Scientist: The target is a DUF6916 family protein from Alphaproteobacteria: METLTTLTIKTFEALGDNNFILRAQNGEDTLTLELIEVKAMGQAEREGGAFAILFQGPPQPKLDQATYGLEHSELGTVALFLVPVAEKAVGFQYEAIFT

The starting minibinder is: SKEEAAIKIFNRMAEALKRLIPGIDDEEKFKKIKEEFLEAAPNLENLDMIFNALIALLFKDFGLDYEKEEHKSVLNELIKEFREAKKEIEA

The two are predicted to dock like this:
Amino acid sequence: METLTTLTIKTFEALGDNNFILRAQNGEDTLTLELIEVKAMGQAEREGGAFAILFQGPPQPKLDQATYGLEHSELGTVALFLVPVAEKAVGFQYEAIFT
Amino acid sequence: SKEEAAIKIFNRMAEALKRLIPGIDDEEKFKKIKEEFLEAAPNLENLDMIFNALIALLFKDFGLDYEKEEHKSVLNELIKEFREAKKEIEA
């Protein structure tokens, strides 16, 4: 698993695939979170500055704020603290912060 | 301990935020955020991840917008305060 300290805003901007997969504990059910936005937040010790990423999820299930392991074809499994920040007709949106 | 570090980080960030945004001192909201943050902190591997989670919670629950210049400035100051707290914890 990549550490959060090695990820930069450019890492996410360069991804060829925006789909991140969260697997249920039963190993069979999956949930796709689509990376829809990467926003710069200002200066930080992190190379490239602080940033936020926004995921679009489906209407169900709603994820509680917590740390999730998200699988990505280019990044492997990344542990992210996700906070539900919006409810849209097409589903809930979640944000992760990198400072 | 990690819990002690998380409490210290929270208290420093809450105190700084109250200074930086006059009128933000909502005792019930800070109490709620502290409870949520301390529940999440044991599952986070290092102080940087703990701080990132706290920032996400504070901005969400207080409706702060990091695209707003005023709130970007607040974030920059909170990052500075965290660096000082981290030094103290790791000393």

Colleague: Every structure and change in binding here is predicted, not measured.

Scientist: The first variant changes binder Ala56 to Val in helix 3 and Tyr66 to Asp in the following loop. Both original residues touch target Ile97, and the tyrosine also meets Met41 and Ala52 and hydrogen-bonds to Glu95. What happens?

Colleague: It is predicted to bind far worse, with no reliable placement. Crowding by valine or loss of the ring could be responsible.

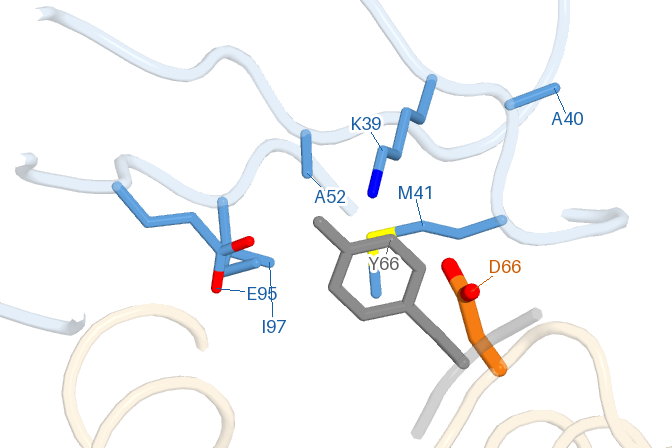
Tyr66 to Asp is overlaid on the earlier pose, old side chain gray and new orange, with target residues including Met41 and Glu95 blue. These views use one predicted model apiece and draw its polar contacts as dashes; a bond that most other predictions lack is treated as absent in the text.

Scientist: What about Leu57 to Tyr, in helix 3? The leucine rests against target Phe81.

Colleague: Predicted binding is much worse, and no convincing complex forms. The ring is probably too bulky there.

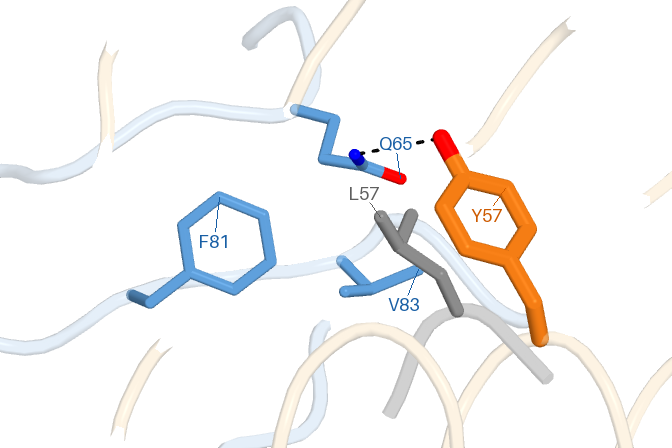
Leu57 to Tyr, with target Gln65, Phe81 and Val83.

Scientist: And Tyr66 to His, replacing the ring beside target Met41 and Glu95?

Colleague: This is predicted to bind better and becomes the template. Histidine keeps the Glu95 hydrogen bond and touches target Lys39 and Met41. Its smaller ring may let neighbors settle, since binder Phe59 now reaches target Met41, and binder Ile79 reaches target Ala44.

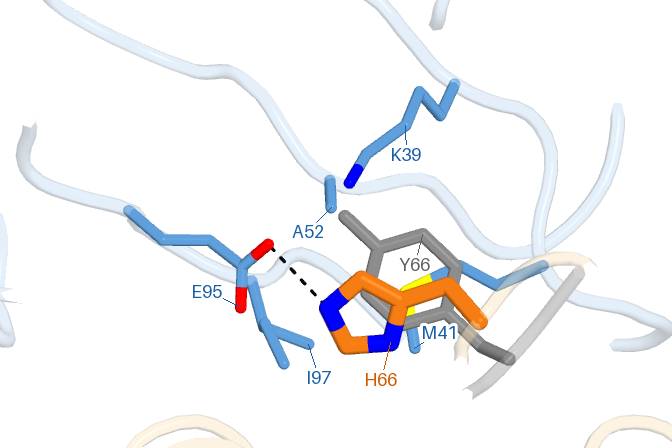
Tyr66 to His, with target Lys39, Met41 and Glu95.

Scientist: In helix 4, how about Lys72 to Val with Ile79 to Tyr? The lysine touches target Met41, the isoleucine Ala44 and Thr99.

Colleague: The pair is predicted to bind far worse, leaving its position uncertain. Tyrosine may crowd the interface, but the two effects can't be separated.

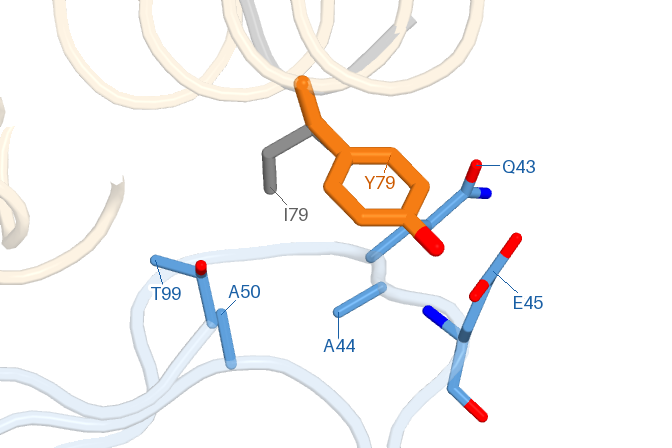
Ile79 to Tyr, overlaid on the earlier pose, with target Ala44 and Thr99.

Scientist: Glu67 to Asp? That binder loop residue sits near the like charge of target Glu37.

Colleague: Predicted binding is about the same, so the template stays. Aspartate forms a salt bridge with target Lys39, perhaps too exposed to water to add much.

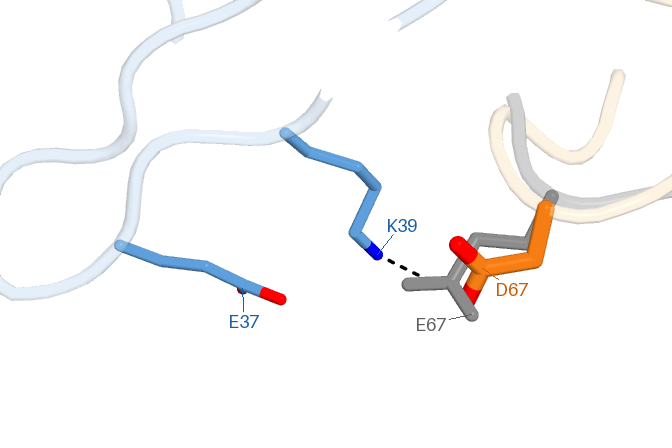
Glu67 to Asp, with target Glu37 and Lys39.

Scientist: Binder Lys60, in helix 3, touches target Val83 and hydrogen-bonds to the Pro84 backbone. What does Lys60 to Asn do?

Colleague: It makes predicted binding far worse, with no dependable arrangement. Asparagine is probably too short to reach those partners.

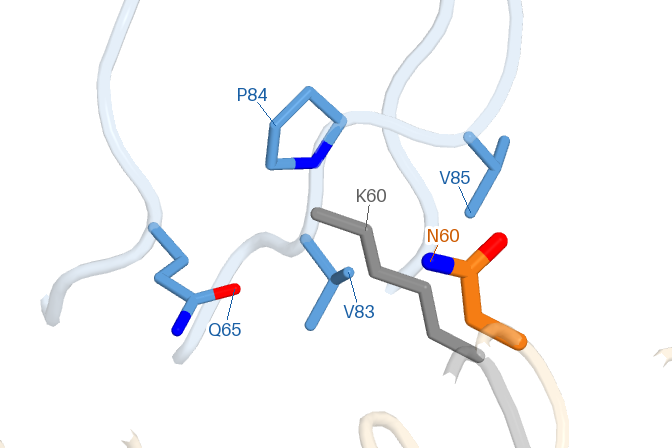
Lys60 to Asn, with target Val83 and Pro84.

Scientist: And Lys60 to His, starting from those same contacts?

Colleague: That too is predicted to bind far worse. Histidine keeps both and adds target Val85, while binder Phe59 loses target Met41. The contacts hardly explain so large a drop.

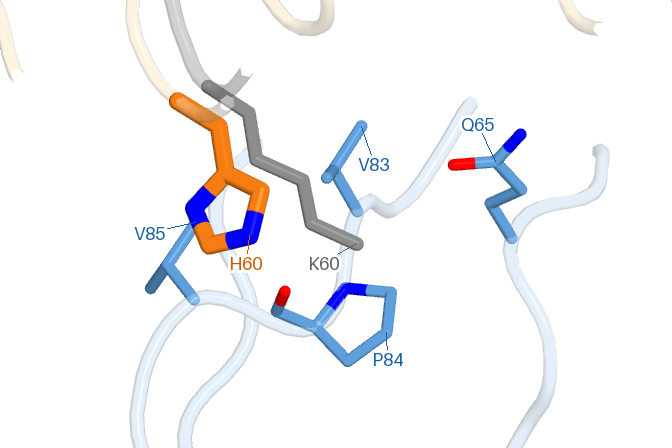
Lys60 to His, with target Val83, Pro84 and Val85.

Scientist: What about Ala40 to Ser, where helix 2 lies against target Phe81?

Colleague: The prediction is worse binding. Serine only grazes the ring, and its hydroxyl probably suits that nonpolar surface poorly.

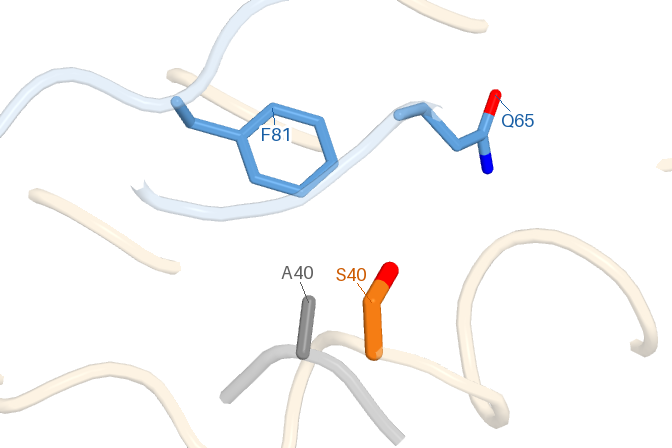
Ala40 to Ser, with target Gln65 and Phe81.

Scientist: Asn52 to Gly, in helix 3? The asparagine lies along target Ile97, Phe98 and Thr99, hydrogen-bonding to Ile97 and Thr99.

Colleague: It is predicted to bind worse. Glycine merely brushes Ile97 and Thr99, and new contacts elsewhere apparently don't replace the side chain's hydrogen bonds.

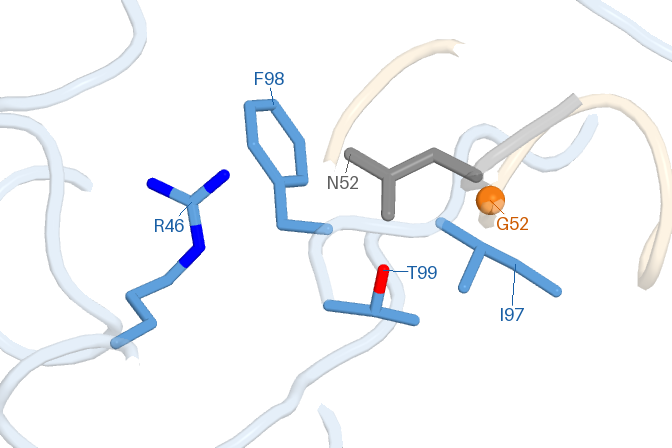
Asn52 to Gly, with target Ile97, Phe98 and Thr99.

Scientist: How about Ala16 to Lys in helix 1, with Asn46 to Asp in a loop? Neither original residue consistently touches the target.

Colleague: Together they are predicted to bind better, and both enter the template. Neither new residue makes a lasting contact, so the interface doesn't explain the gain.

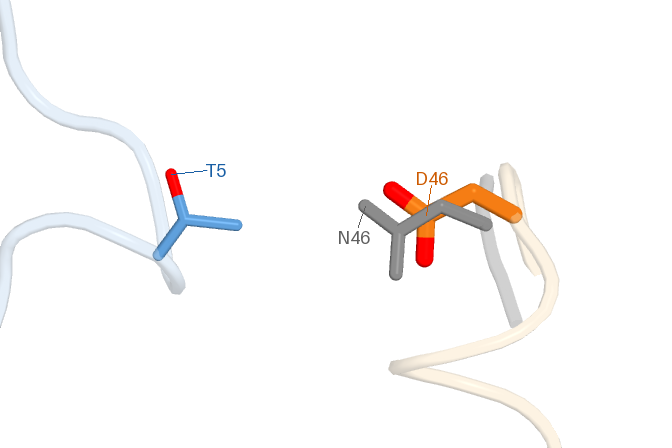
Asn46 to Asp, with target Thr5.

Scientist: Ala53 to Gly? That helix 3 alanine sits against target Phe81.

Colleague: Far worse binding is predicted. Glycine scarcely reaches the ring. Removing the methyl group probably leaves a gap and may loosen the helix.

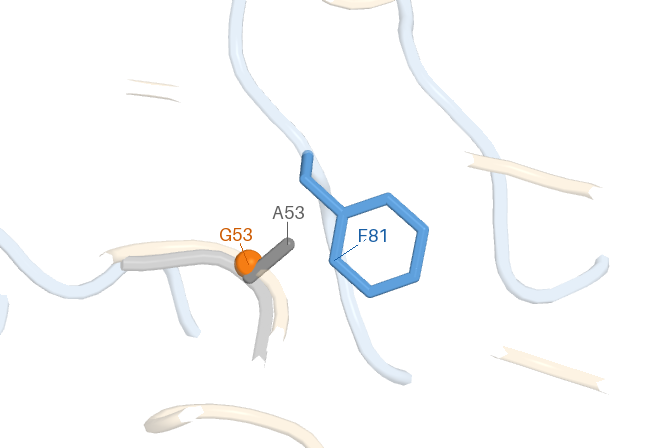
Ala53 to Gly, with target Phe81.

Scientist: What of Leu57 to Phe with Arg83 to Glu? The leucine meets target Phe81, and the helix 4 arginine forms a salt bridge with target Glu45.

Colleague: This variant is predicted to bind far worse and can't be placed reliably. Crowding at Phe81, repulsion from Glu45, or both could explain it.

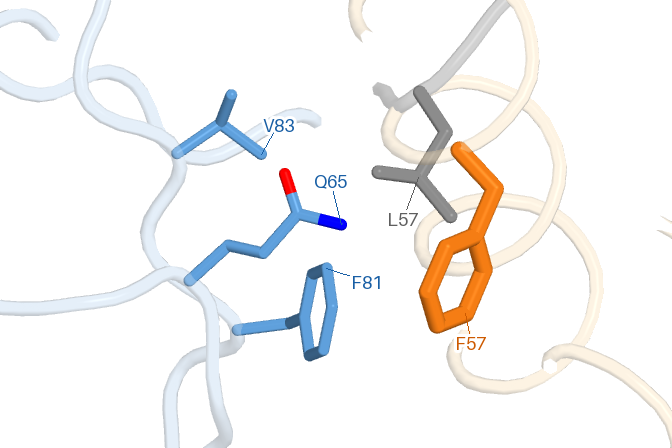
Leu57 to Phe, with target Phe81 and Val83.

Scientist: And Leu57 to Tyr on the current template, where leucine still touches target Phe81?

Colleague: Again it is predicted to bind far worse, without a settled position. That suggests there is little room for a ring.

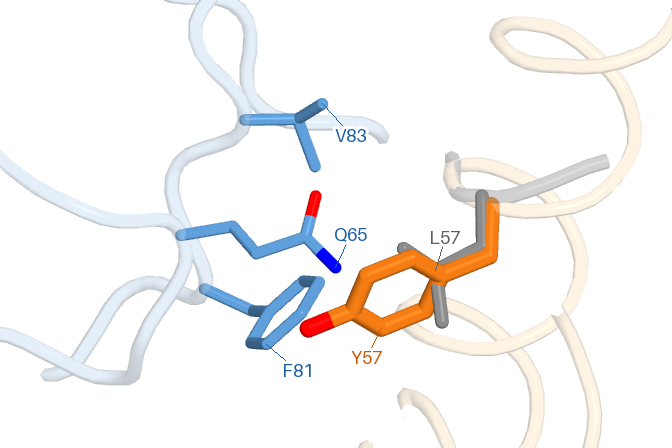
Leu57 to Tyr, overlaid on the earlier pose, with target Phe81.

Scientist: His66 to Ile? The histidine now touches target Met41 and Ala52 and hydrogen-bonds to Glu95.

Colleague: Predicted binding gets worse. Isoleucine touches target Lys39 and Met41, but its side chain can't hydrogen-bond to Glu95, which probably contributes.

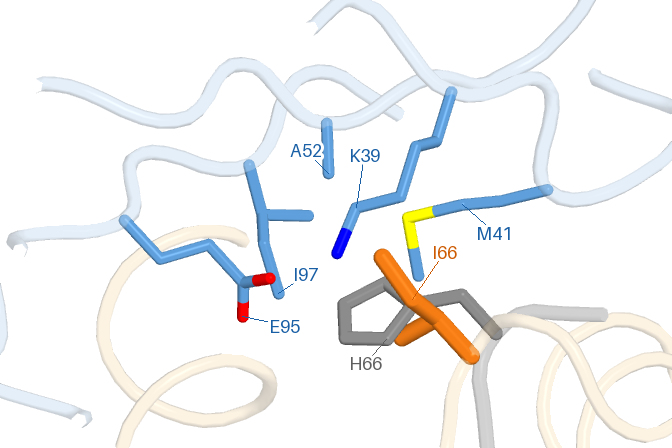
His66 to Ile, with target Lys39, Met41 and Glu95.

Scientist: In helix 4, binder Leu75 contacts target Met41 and Thr99. What about Leu75 to Glu?

Colleague: It is predicted to bind much worse, and no trustworthy complex emerges. Burying a charge against methionine is likely costly.

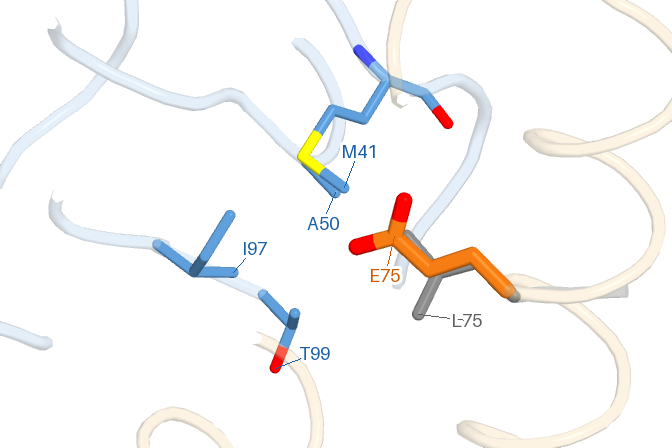
Leu75 to Glu, overlaid on the earlier pose, with target Met41 and Thr99.

Scientist: And His66 to Tyr, restoring the starting residue where histidine meets target Met41, Ala52 and Glu95?

Colleague: The reversal is predicted to bind far worse. Tyrosine keeps the Glu95 hydrogen bond and reaches target Ile97, but binder Ile55 and Phe59 lose target Ile97 and Met41, respectively. The bond alone seems insufficient when a larger ring disturbs nearby packing.

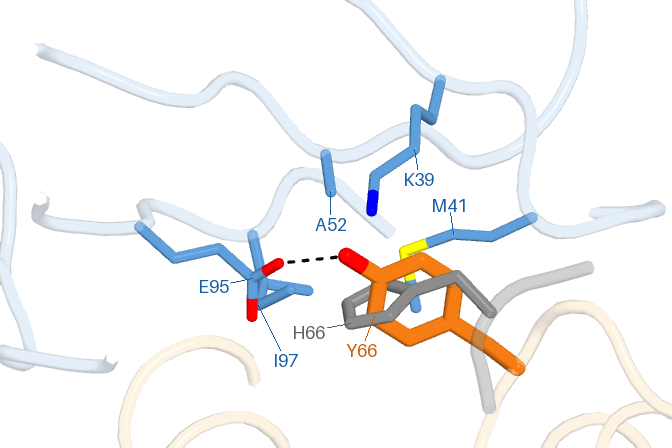
His66 to Tyr, with target Met41, Glu95 and Ile97.

Scientist: Asn52 to Asp? The asparagine lies along target Ile97 through Thr99, hydrogen-bonding to Thr99.

Colleague: This variant is predicted to bind better and becomes the template. Aspartate keeps those contacts and adds a salt bridge to target Arg46. Unlike glycine, it preserves the shape, so the added charge is the likely benefit.

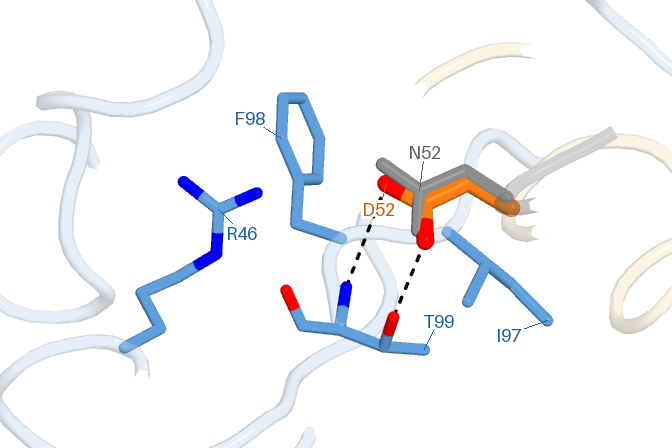
Asn52 to Asp, with target Arg46 and Thr99.

Scientist: How about Asp25 to Ser with Phe59 to Tyr? The loop aspartate has no regular target partner, and the helix 3 phenylalanine touches target Met41.

Colleague: Better binding is predicted, and both mutations are kept. Tyrosine touches target Ile97 as well as Met41, while serine makes no lasting contact. The broader packing may help, though neither mutation is tested alone.

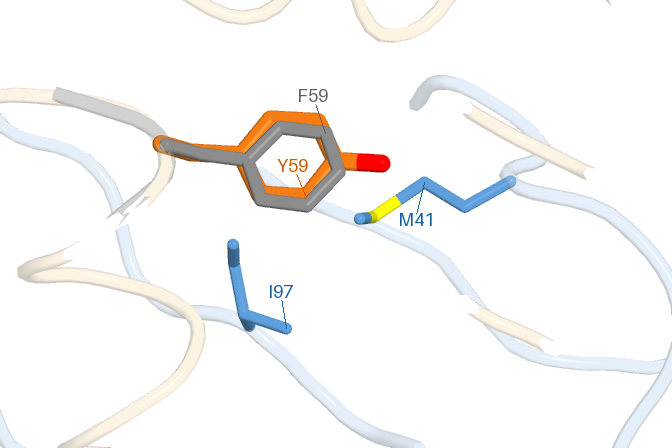
Phe59 to Tyr, with target Met41 and Ile97.

Scientist: Which design is best overall?

Colleague: That last variant, which is predicted to bind far better than the start: SKEEAAIKIFNRMAEKLKRLIPGISDEEKFKKIKEEFLEAAPNLEDLDMIFDALIALLYKDFGLDHEKEEHKSVLNELIKEFREAKKEIEA

It carries Ala16 to Lys, Asp25 to Ser, Asn46 to Asp, Asn52 to Asp, Phe59 to Tyr and Tyr66 to His.

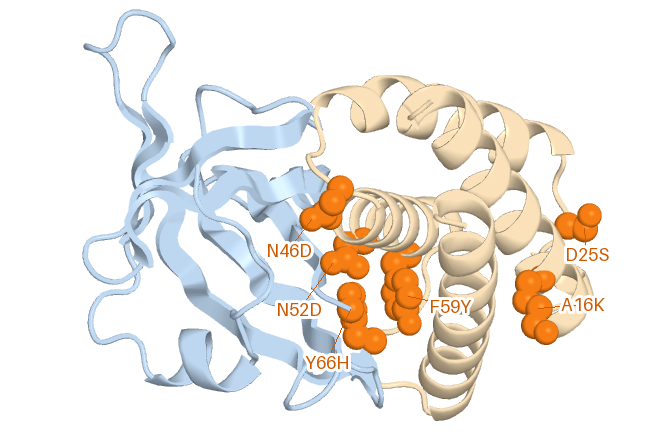
The final complex, with the target pale blue, the binder pale orange and the changed side chains as orange spheres.

Scientist: So what does this target want from a binder?

Colleague: The predictions favor closely fitted nonpolar side chains around target Phe81, namely binder Ala40, Ala53 and Leu57. They also favor covering target Met41 and Ile97, a job shared by binder Ile55, Ala56, Tyr59 and Leu75.

Among the binder's polar positions, they favor aspartate at 52 for target Arg46 and Thr99, and a compact histidine at 66 for target Glu95. They prefer a long lysine at 60, which in the final complex hydrogen-bonds to target Gln65 and lies across Val83 and Val85. Binder Arg83 pairs with target Glu45, though its contribution is never isolated.

In the binder, they argue against aromatic rings at 57, glycine at 52 or 53, serine at 40, a negative charge at 75, asparagine or histidine at 60, and tyrosine or isoleucine at 66.